A lone tryptophan lies beside a proline and near a cysteine on a helical face of the target, a DUF721 domain-containing protein from Rikenellaceae. A nanobody is modelled against this face and the neighbouring strand. Structures and outcomes here are computed, so every rise, fall or standstill in binding is a prediction, not a measurement.

The target: MQRVGEKLLGEVLAEYIKEAGFGERMRGLDICGLWPEAVGARAAAATRSLNFSDGVLYCRMSSSTVRNMLFYNLEGVRGELNRLAGGNYVRKIVLC

The starting nanobody: QVQLVESGGGSVQAGGSLRLSCAASGYTNNIYYIAWFRQAPGKGDERVAVIRILIKSANYADSVKGRFTISQDNAKNTVYLQMNSLKPEDTALYYCASGTLLPDGDLQFNWGQGTQVTVSS

Numbering runs sequentially along each chain rather than following an antibody scheme. Each step makes swaps in the running best, initially this nanobody.

What does Y32L + D106M + L107K do? Binder Tyr32 in CDR1 rests on target Met26 and Leu29 and hydrogen-bonds to Asp30. In CDR3, Asp106 hydrogen-bonds to target Ser49 and Asn51, while Leu107 touches target Cys32 and pairs backbones with Leu50. Computed binding drops sharply, and no reliable pose emerges. Removing hydrogen-bonding groups and putting a charge on a greasy patch could both contribute.

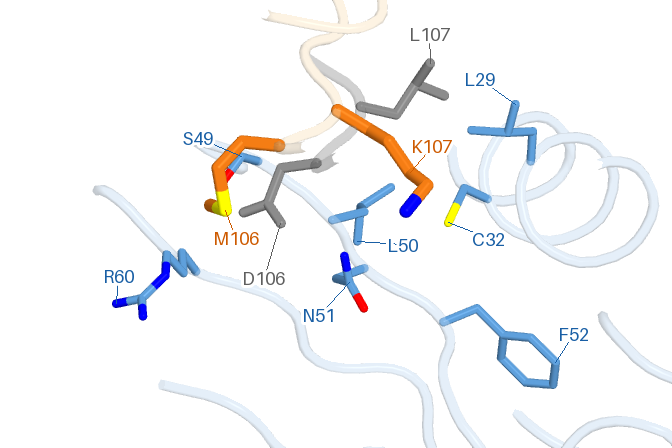
L107K and D106M near target Cys32, Ser49, Leu50 and Asn51, with old side chains gray, new ones orange and target residues blue. Each close-up shows one of several predicted models, with close polar atoms joined by dashes; the text counts only contacts that most of the models share.

How does R52H + Q108D fare? Binder Arg52 in CDR2 forms a salt bridge with target Asp30, and Gln108 in CDR3 grazes target Arg48. The variant ranks far worse and cannot be placed confidently. Histidine, shorter and mostly neutral, probably cannot keep the bridge, though the other swap may share the blame.

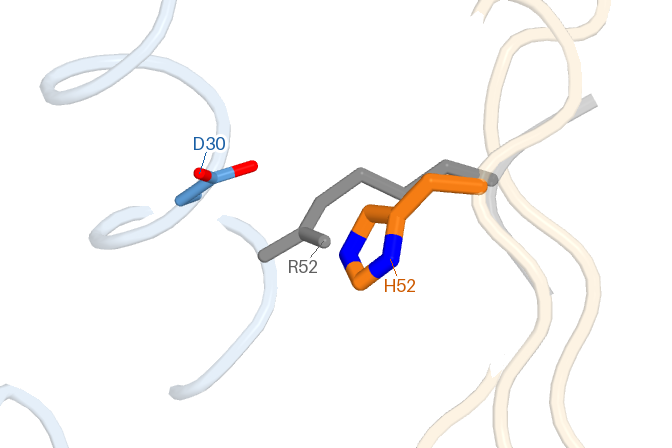
R52H beside target Asp30.

What about R52P + D104G + L107I? Besides the bridging Arg52 and the Cys32-facing Leu107, this changes binder Asp104, which brushes target Asn51. The predicted loss is large, with the pose uncertain. Proline offers no charge, and isoleucine branches closer to the backbone than leucine, so either could unsettle the fit.

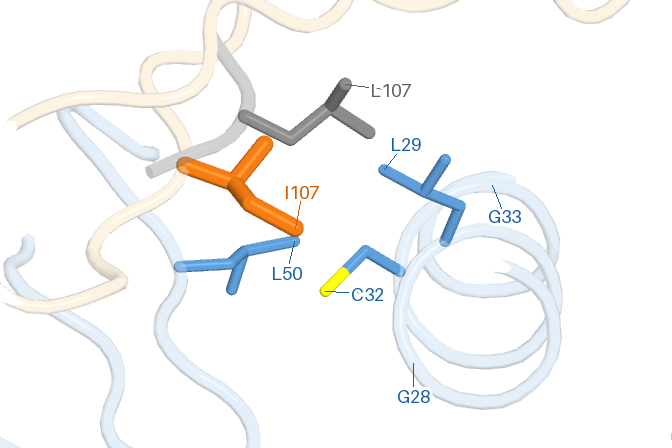
L107I among target Leu29, Cys32, Gly33 and Leu50.

Does Y32H + R52K help or hurt? Both original residues engage target Asp30, one by a hydrogen bond and one by a salt bridge. The model finds binding much less likely and settles on no pose. Ring and charge survive, so reach and shape may matter too: histidine is smaller than tyrosine, and lysine lacks arginine's forked tip.

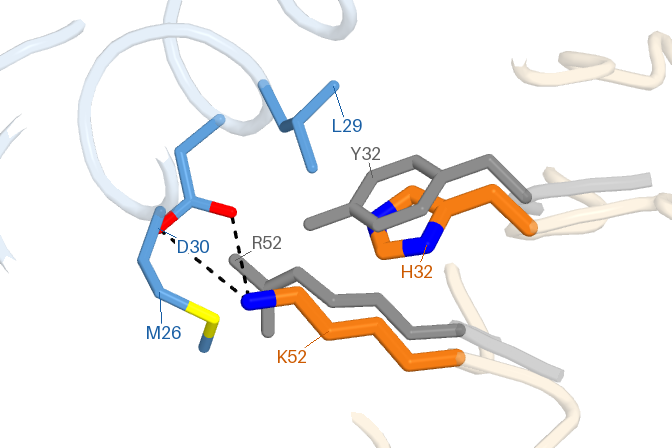
Y32H and R52K near target Met26, Leu29 and Asp30.

What happens with D106N alone? Binder Asp106 lies against target Ser49 and Leu50, hydrogen-bonding to Ser49 and Asn51. Computed binding goes down. Asn106 still lies there but makes neither bond, and a new contact between binder Asn77 and target Leu9 does not compensate. With size nearly unchanged, the charged carboxylate seems to be what counts.

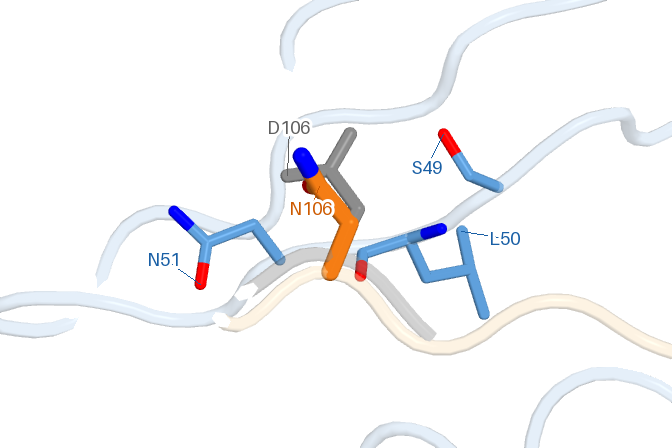
D106N beside target Ser49, Leu50 and Asn51.

Where does D106G + L107A + Q108A lead? These neighbours meet the target's strand from Arg48 to Asn51, with Leu107 also reaching Cys32. The design ranks worse. Ala107 keeps its contacts, but Gly106 only skims the strand, and binder Tyr32 lets go of target Met26 and Asp30 while bonding to the Leu29 backbone. The lost hydrogen bonds to the strand are one likely cost.

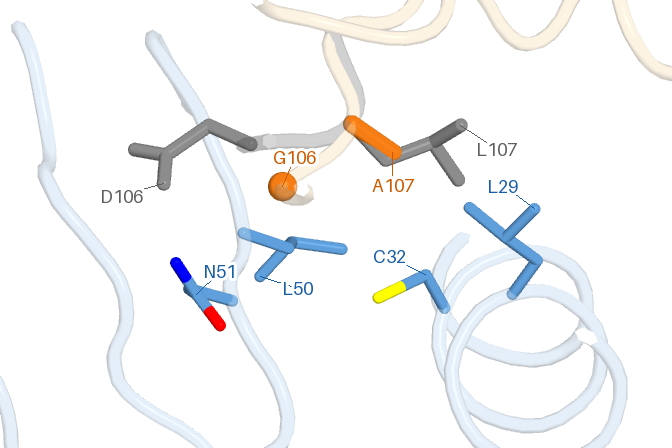
L107A and D106G near target Leu29, Cys32, Leu50 and Asn51.

And L107A by itself? The leucine touches target Cys32 and shares a backbone hydrogen bond with Leu50. This swap is predicted to diminish binding greatly. Alanine retains both contacts, yet the pose shifts, and binder Tyr32 again loses target Met26 and Asp30. Hydrophobic bulk near Cys32 may help seat the whole nanobody.

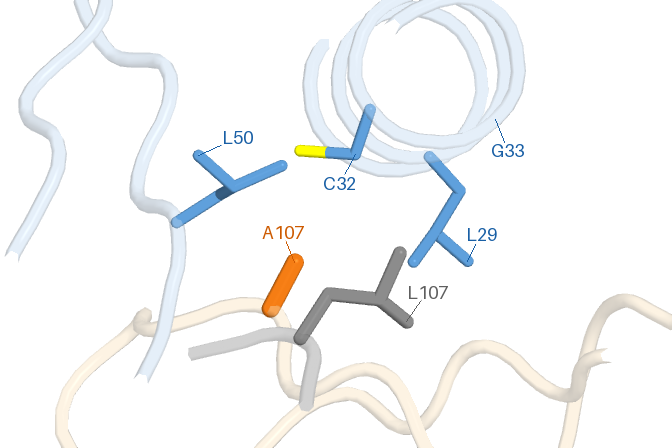
L107A among target Leu29, Cys32, Gly33 and Leu50.

What comes of L107M + F109W? Binder Leu107 covers target Cys32, and Phe109 nestles against target Trp35, Pro36 and Leu50. The result is a steep predicted loss without a dependable pose. Both replacements are hydrophobic, which suggests a problem of shape, perhaps too little room for tryptophan.

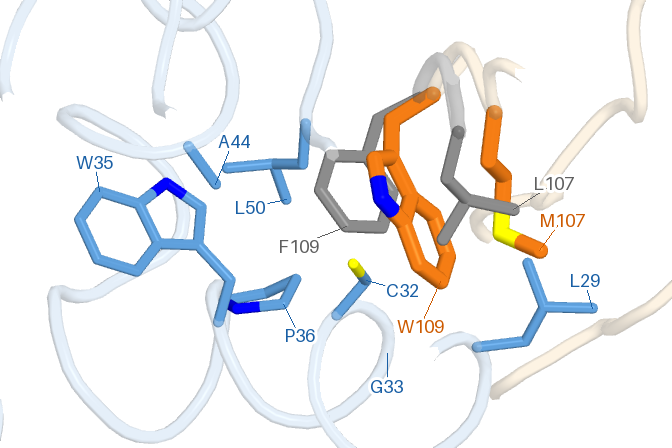
F109W and L107M near target Cys32, Trp35, Pro36 and Leu50.

How is Y32H + L107D judged? Binder Tyr32 contacts target Met26, Leu29 and Asp30, while Leu107 meets Cys32 and Leu50. It ranks far worse, and its placement is unresolved. Burying aspartate among nonpolar residues would be costly, although Y32H may also contribute.

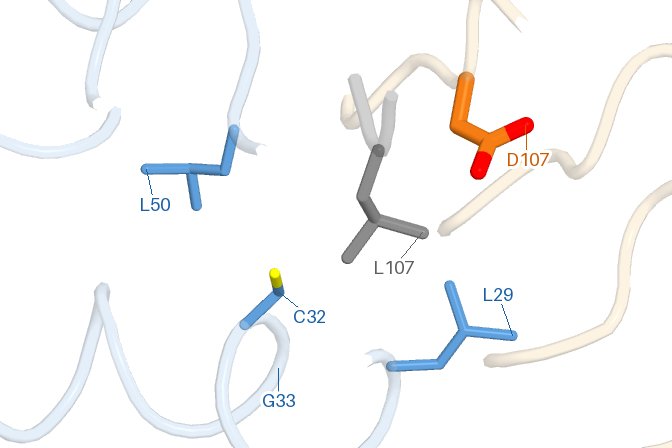
L107D among target Leu29, Cys32, Gly33 and Leu50.

What does Q108A do on its own? Binder Gln108 makes only glancing contact with target Arg48. The design is more likely to bind, by the model, and becomes the running best. Alanine grazes the same residue, so the contacts do not explain the gain.

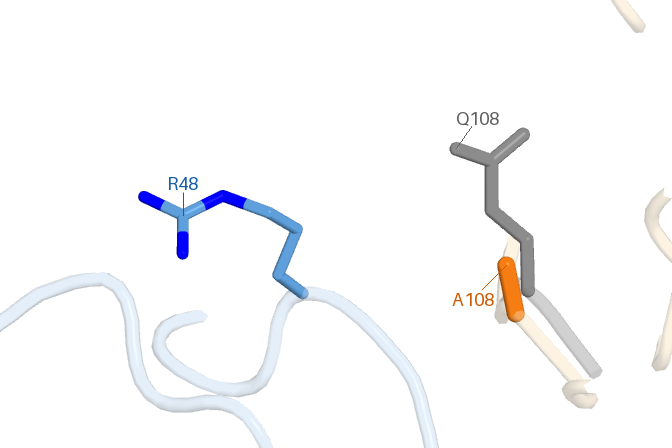
Q108A beside target Arg48.

What follows from N29D + G99L + L107A? Binder Asn29 in CDR1 pairs backbones with target Val12 and Leu13. Gly99 in CDR3 has no lasting contact, and Leu107 touches target Leu29, Cys32 and Leu50. Computed binding goes up, and all three swaps are carried forward.

Asp29 keeps the asparagine's contacts. Ala107 retains only its backbone bond to target Leu50, while Leu99 now covers Cys32 and binder Gly105 gains a backbone hydrogen bond to target Asn51. Leu99 plausibly supplies the bulk that L107A alone removes, though no step isolates its effect.

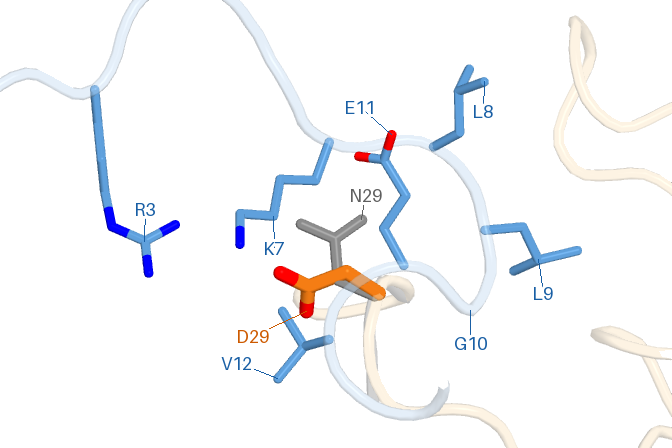
N29D near target Arg3, Lys7, Glu11 and Val12.

How does D29S + G105A + F109G turn out? Binder Asp29 and Gly105 make the backbone bonds just described, and Phe109 lies on target Cys32, Gly33, Pro36 and Leu50. Predicted binding falls heavily, leaving no trustworthy pose. Deleting the ring probably opens a hydrophobic gap, and alanine may also disfavor the loop shape that glycine allows.

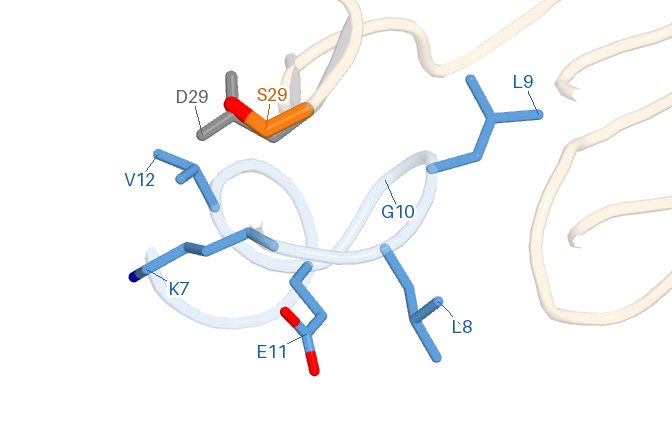
D29S near target Lys7, Glu11 and Val12.

What is the effect of S57A + T100V? Neither binder Ser57 in CDR2 nor Thr100 in CDR3 touches the target consistently. The ranking is about the same, and the running best stands. The replacements also stay clear, so their missing hydroxyls presumably matter little.

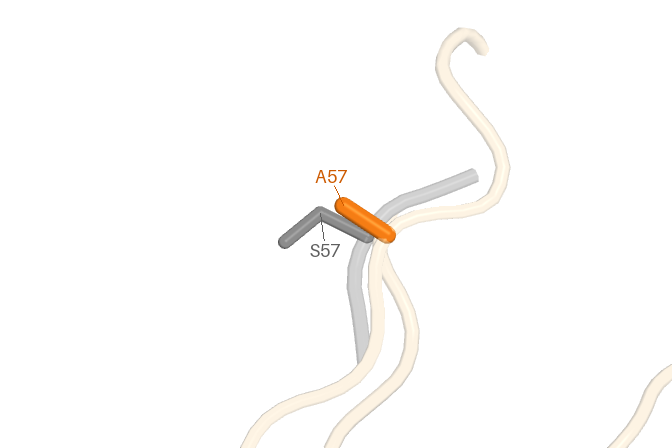
S57A, with no target residue close enough to draw.

What does P103L + D106N bring? Binder Pro103 has no stable contact, whereas Asp106 bonds to target Ser49 and Asn51 and now also forms a salt bridge with Arg60. This step is a predicted loss. Leu103 stays clear of the target, and Asn106 keeps only the Asn51 bond and a contact with Ser49. That fits the earlier sign that this position needs an acid, though P103L may play a part.

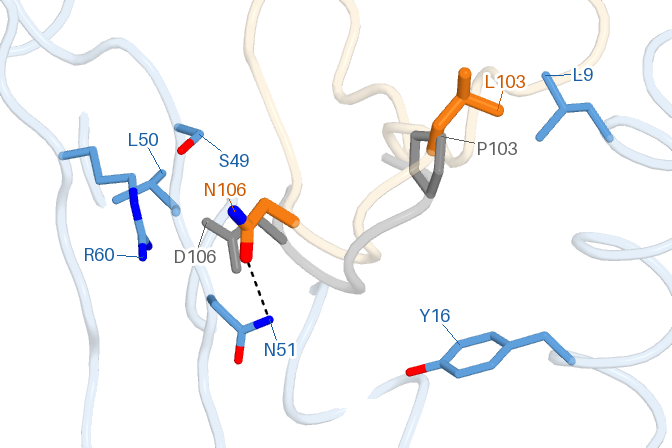
D106N and P103L with target Ser49, Leu50, Asn51 and Arg60.

How does A58T compare? Binder Ala58 in CDR2 makes no regular contact. Computed binding is essentially unchanged, and the swap is not kept. Threonine finds no partner either. Binder contacts with target Leu9, Leu13 and Ala14 lapse elsewhere, suggesting that they carry little weight.

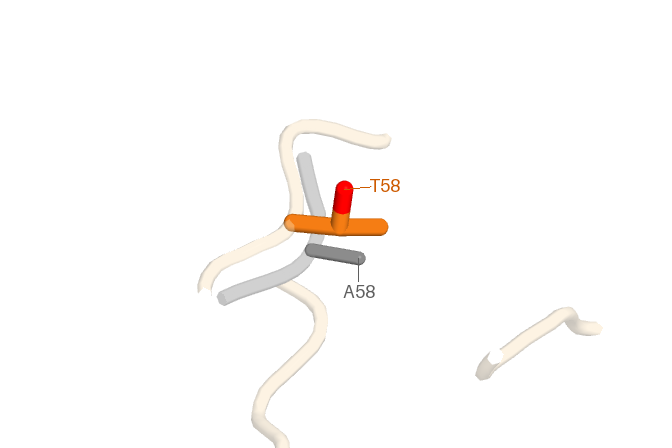
A58T, with no target residue near enough to show.

What results from Y33S + K56A? Binder Tyr33 in CDR1 rests on target Gly33 and hydrogen-bonds to its backbone, while Lys56 in CDR2 has no persistent contact. The pair is predicted to boost binding and joins the running best. Neither new residue holds on to the target, and some packing elsewhere disappears. The contacts leave this gain unexplained, but the tyrosine appears dispensable here.

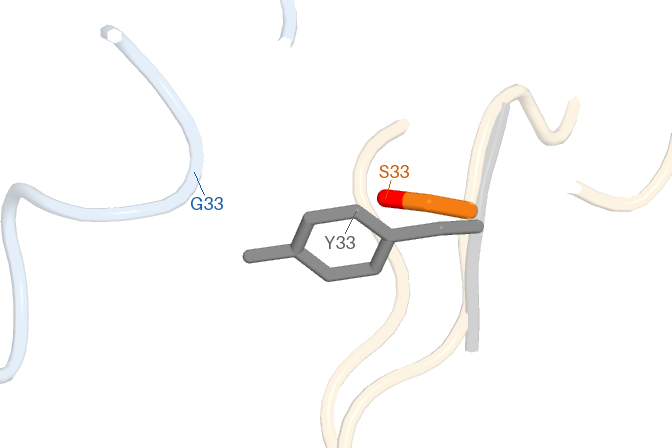
Y33S beside target Gly33.

What does L101K + A108I + F109I yield? In CDR3, Leu101 leans on target Leu29, Ala108 brushes Arg48, and Phe109 meets Gly33, Pro36 and Leu50. The variant ranks far worse, with no convincing pose. Lysine is a poor partner for leucine, and two branched isoleucines may fit badly where a small residue and a flat ring sat.

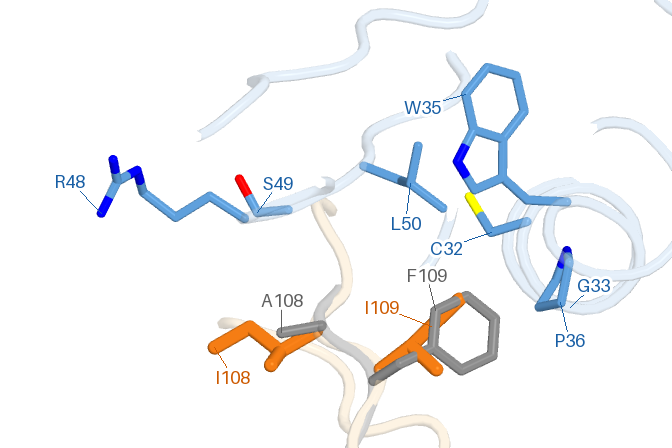
F109I and A108I near target Gly33, Pro36, Arg48 and Leu50.

The overall best carries N29D + Y33S + K56A + G99L + L107A + Q108A. It ranks far better than the start, and its interface is predicted with confidence.

Its sequence: QVQLVESGGGSVQAGGSLRLSCAASGYTDNIYSIAWFRQAPGKGDERVAVIRILIASANYADSVKGRFTISQDNAKNTVYLQMNSLKPEDTALYYCASLTLLPDGDAAFNWGQGTQVTVSS

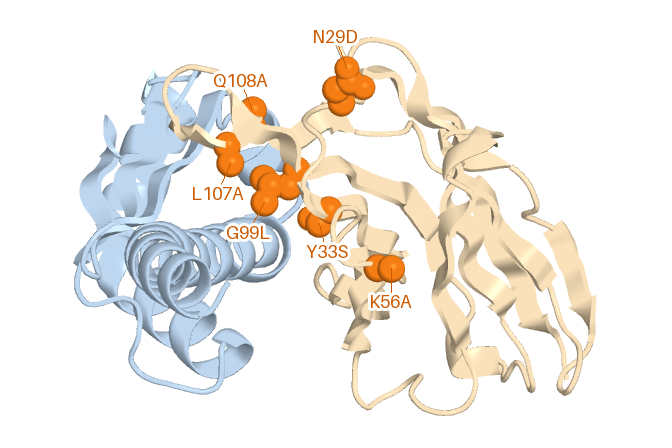
The final complex, target pale blue and binder pale orange, with side chains that differ from the start as orange spheres.

The predictions favor hydrophobic cover for the target's helical face. Binder Leu99 and Leu101 meet target Cys32 and Leu29, Phe109 meets Gly33, Pro36 and Leu50, and framework Phe37 and Trp111 also rest on Pro36. Around target Met26 and Asp30, the favored arrangement is binder Tyr32 for packing and hydrogen bonding, with Arg52 for the salt bridge. Every variant changing positions 32, 52 or 109 ranks far worse, although none is changed alone.

Along the target's strand, the model prefers aspartate at binder 106, facing Ser49, Asn51 and Arg60, with backbone bonds from Gly105 and Ala107. Small side chains suffice at binder 33 and 108, and at 107 in designs that have Leu99. The predictions argue against neutralizing Asp106, putting charges on the hydrophobic patch, resizing Phe109, or removing bulk near target Cys32 without replacing it.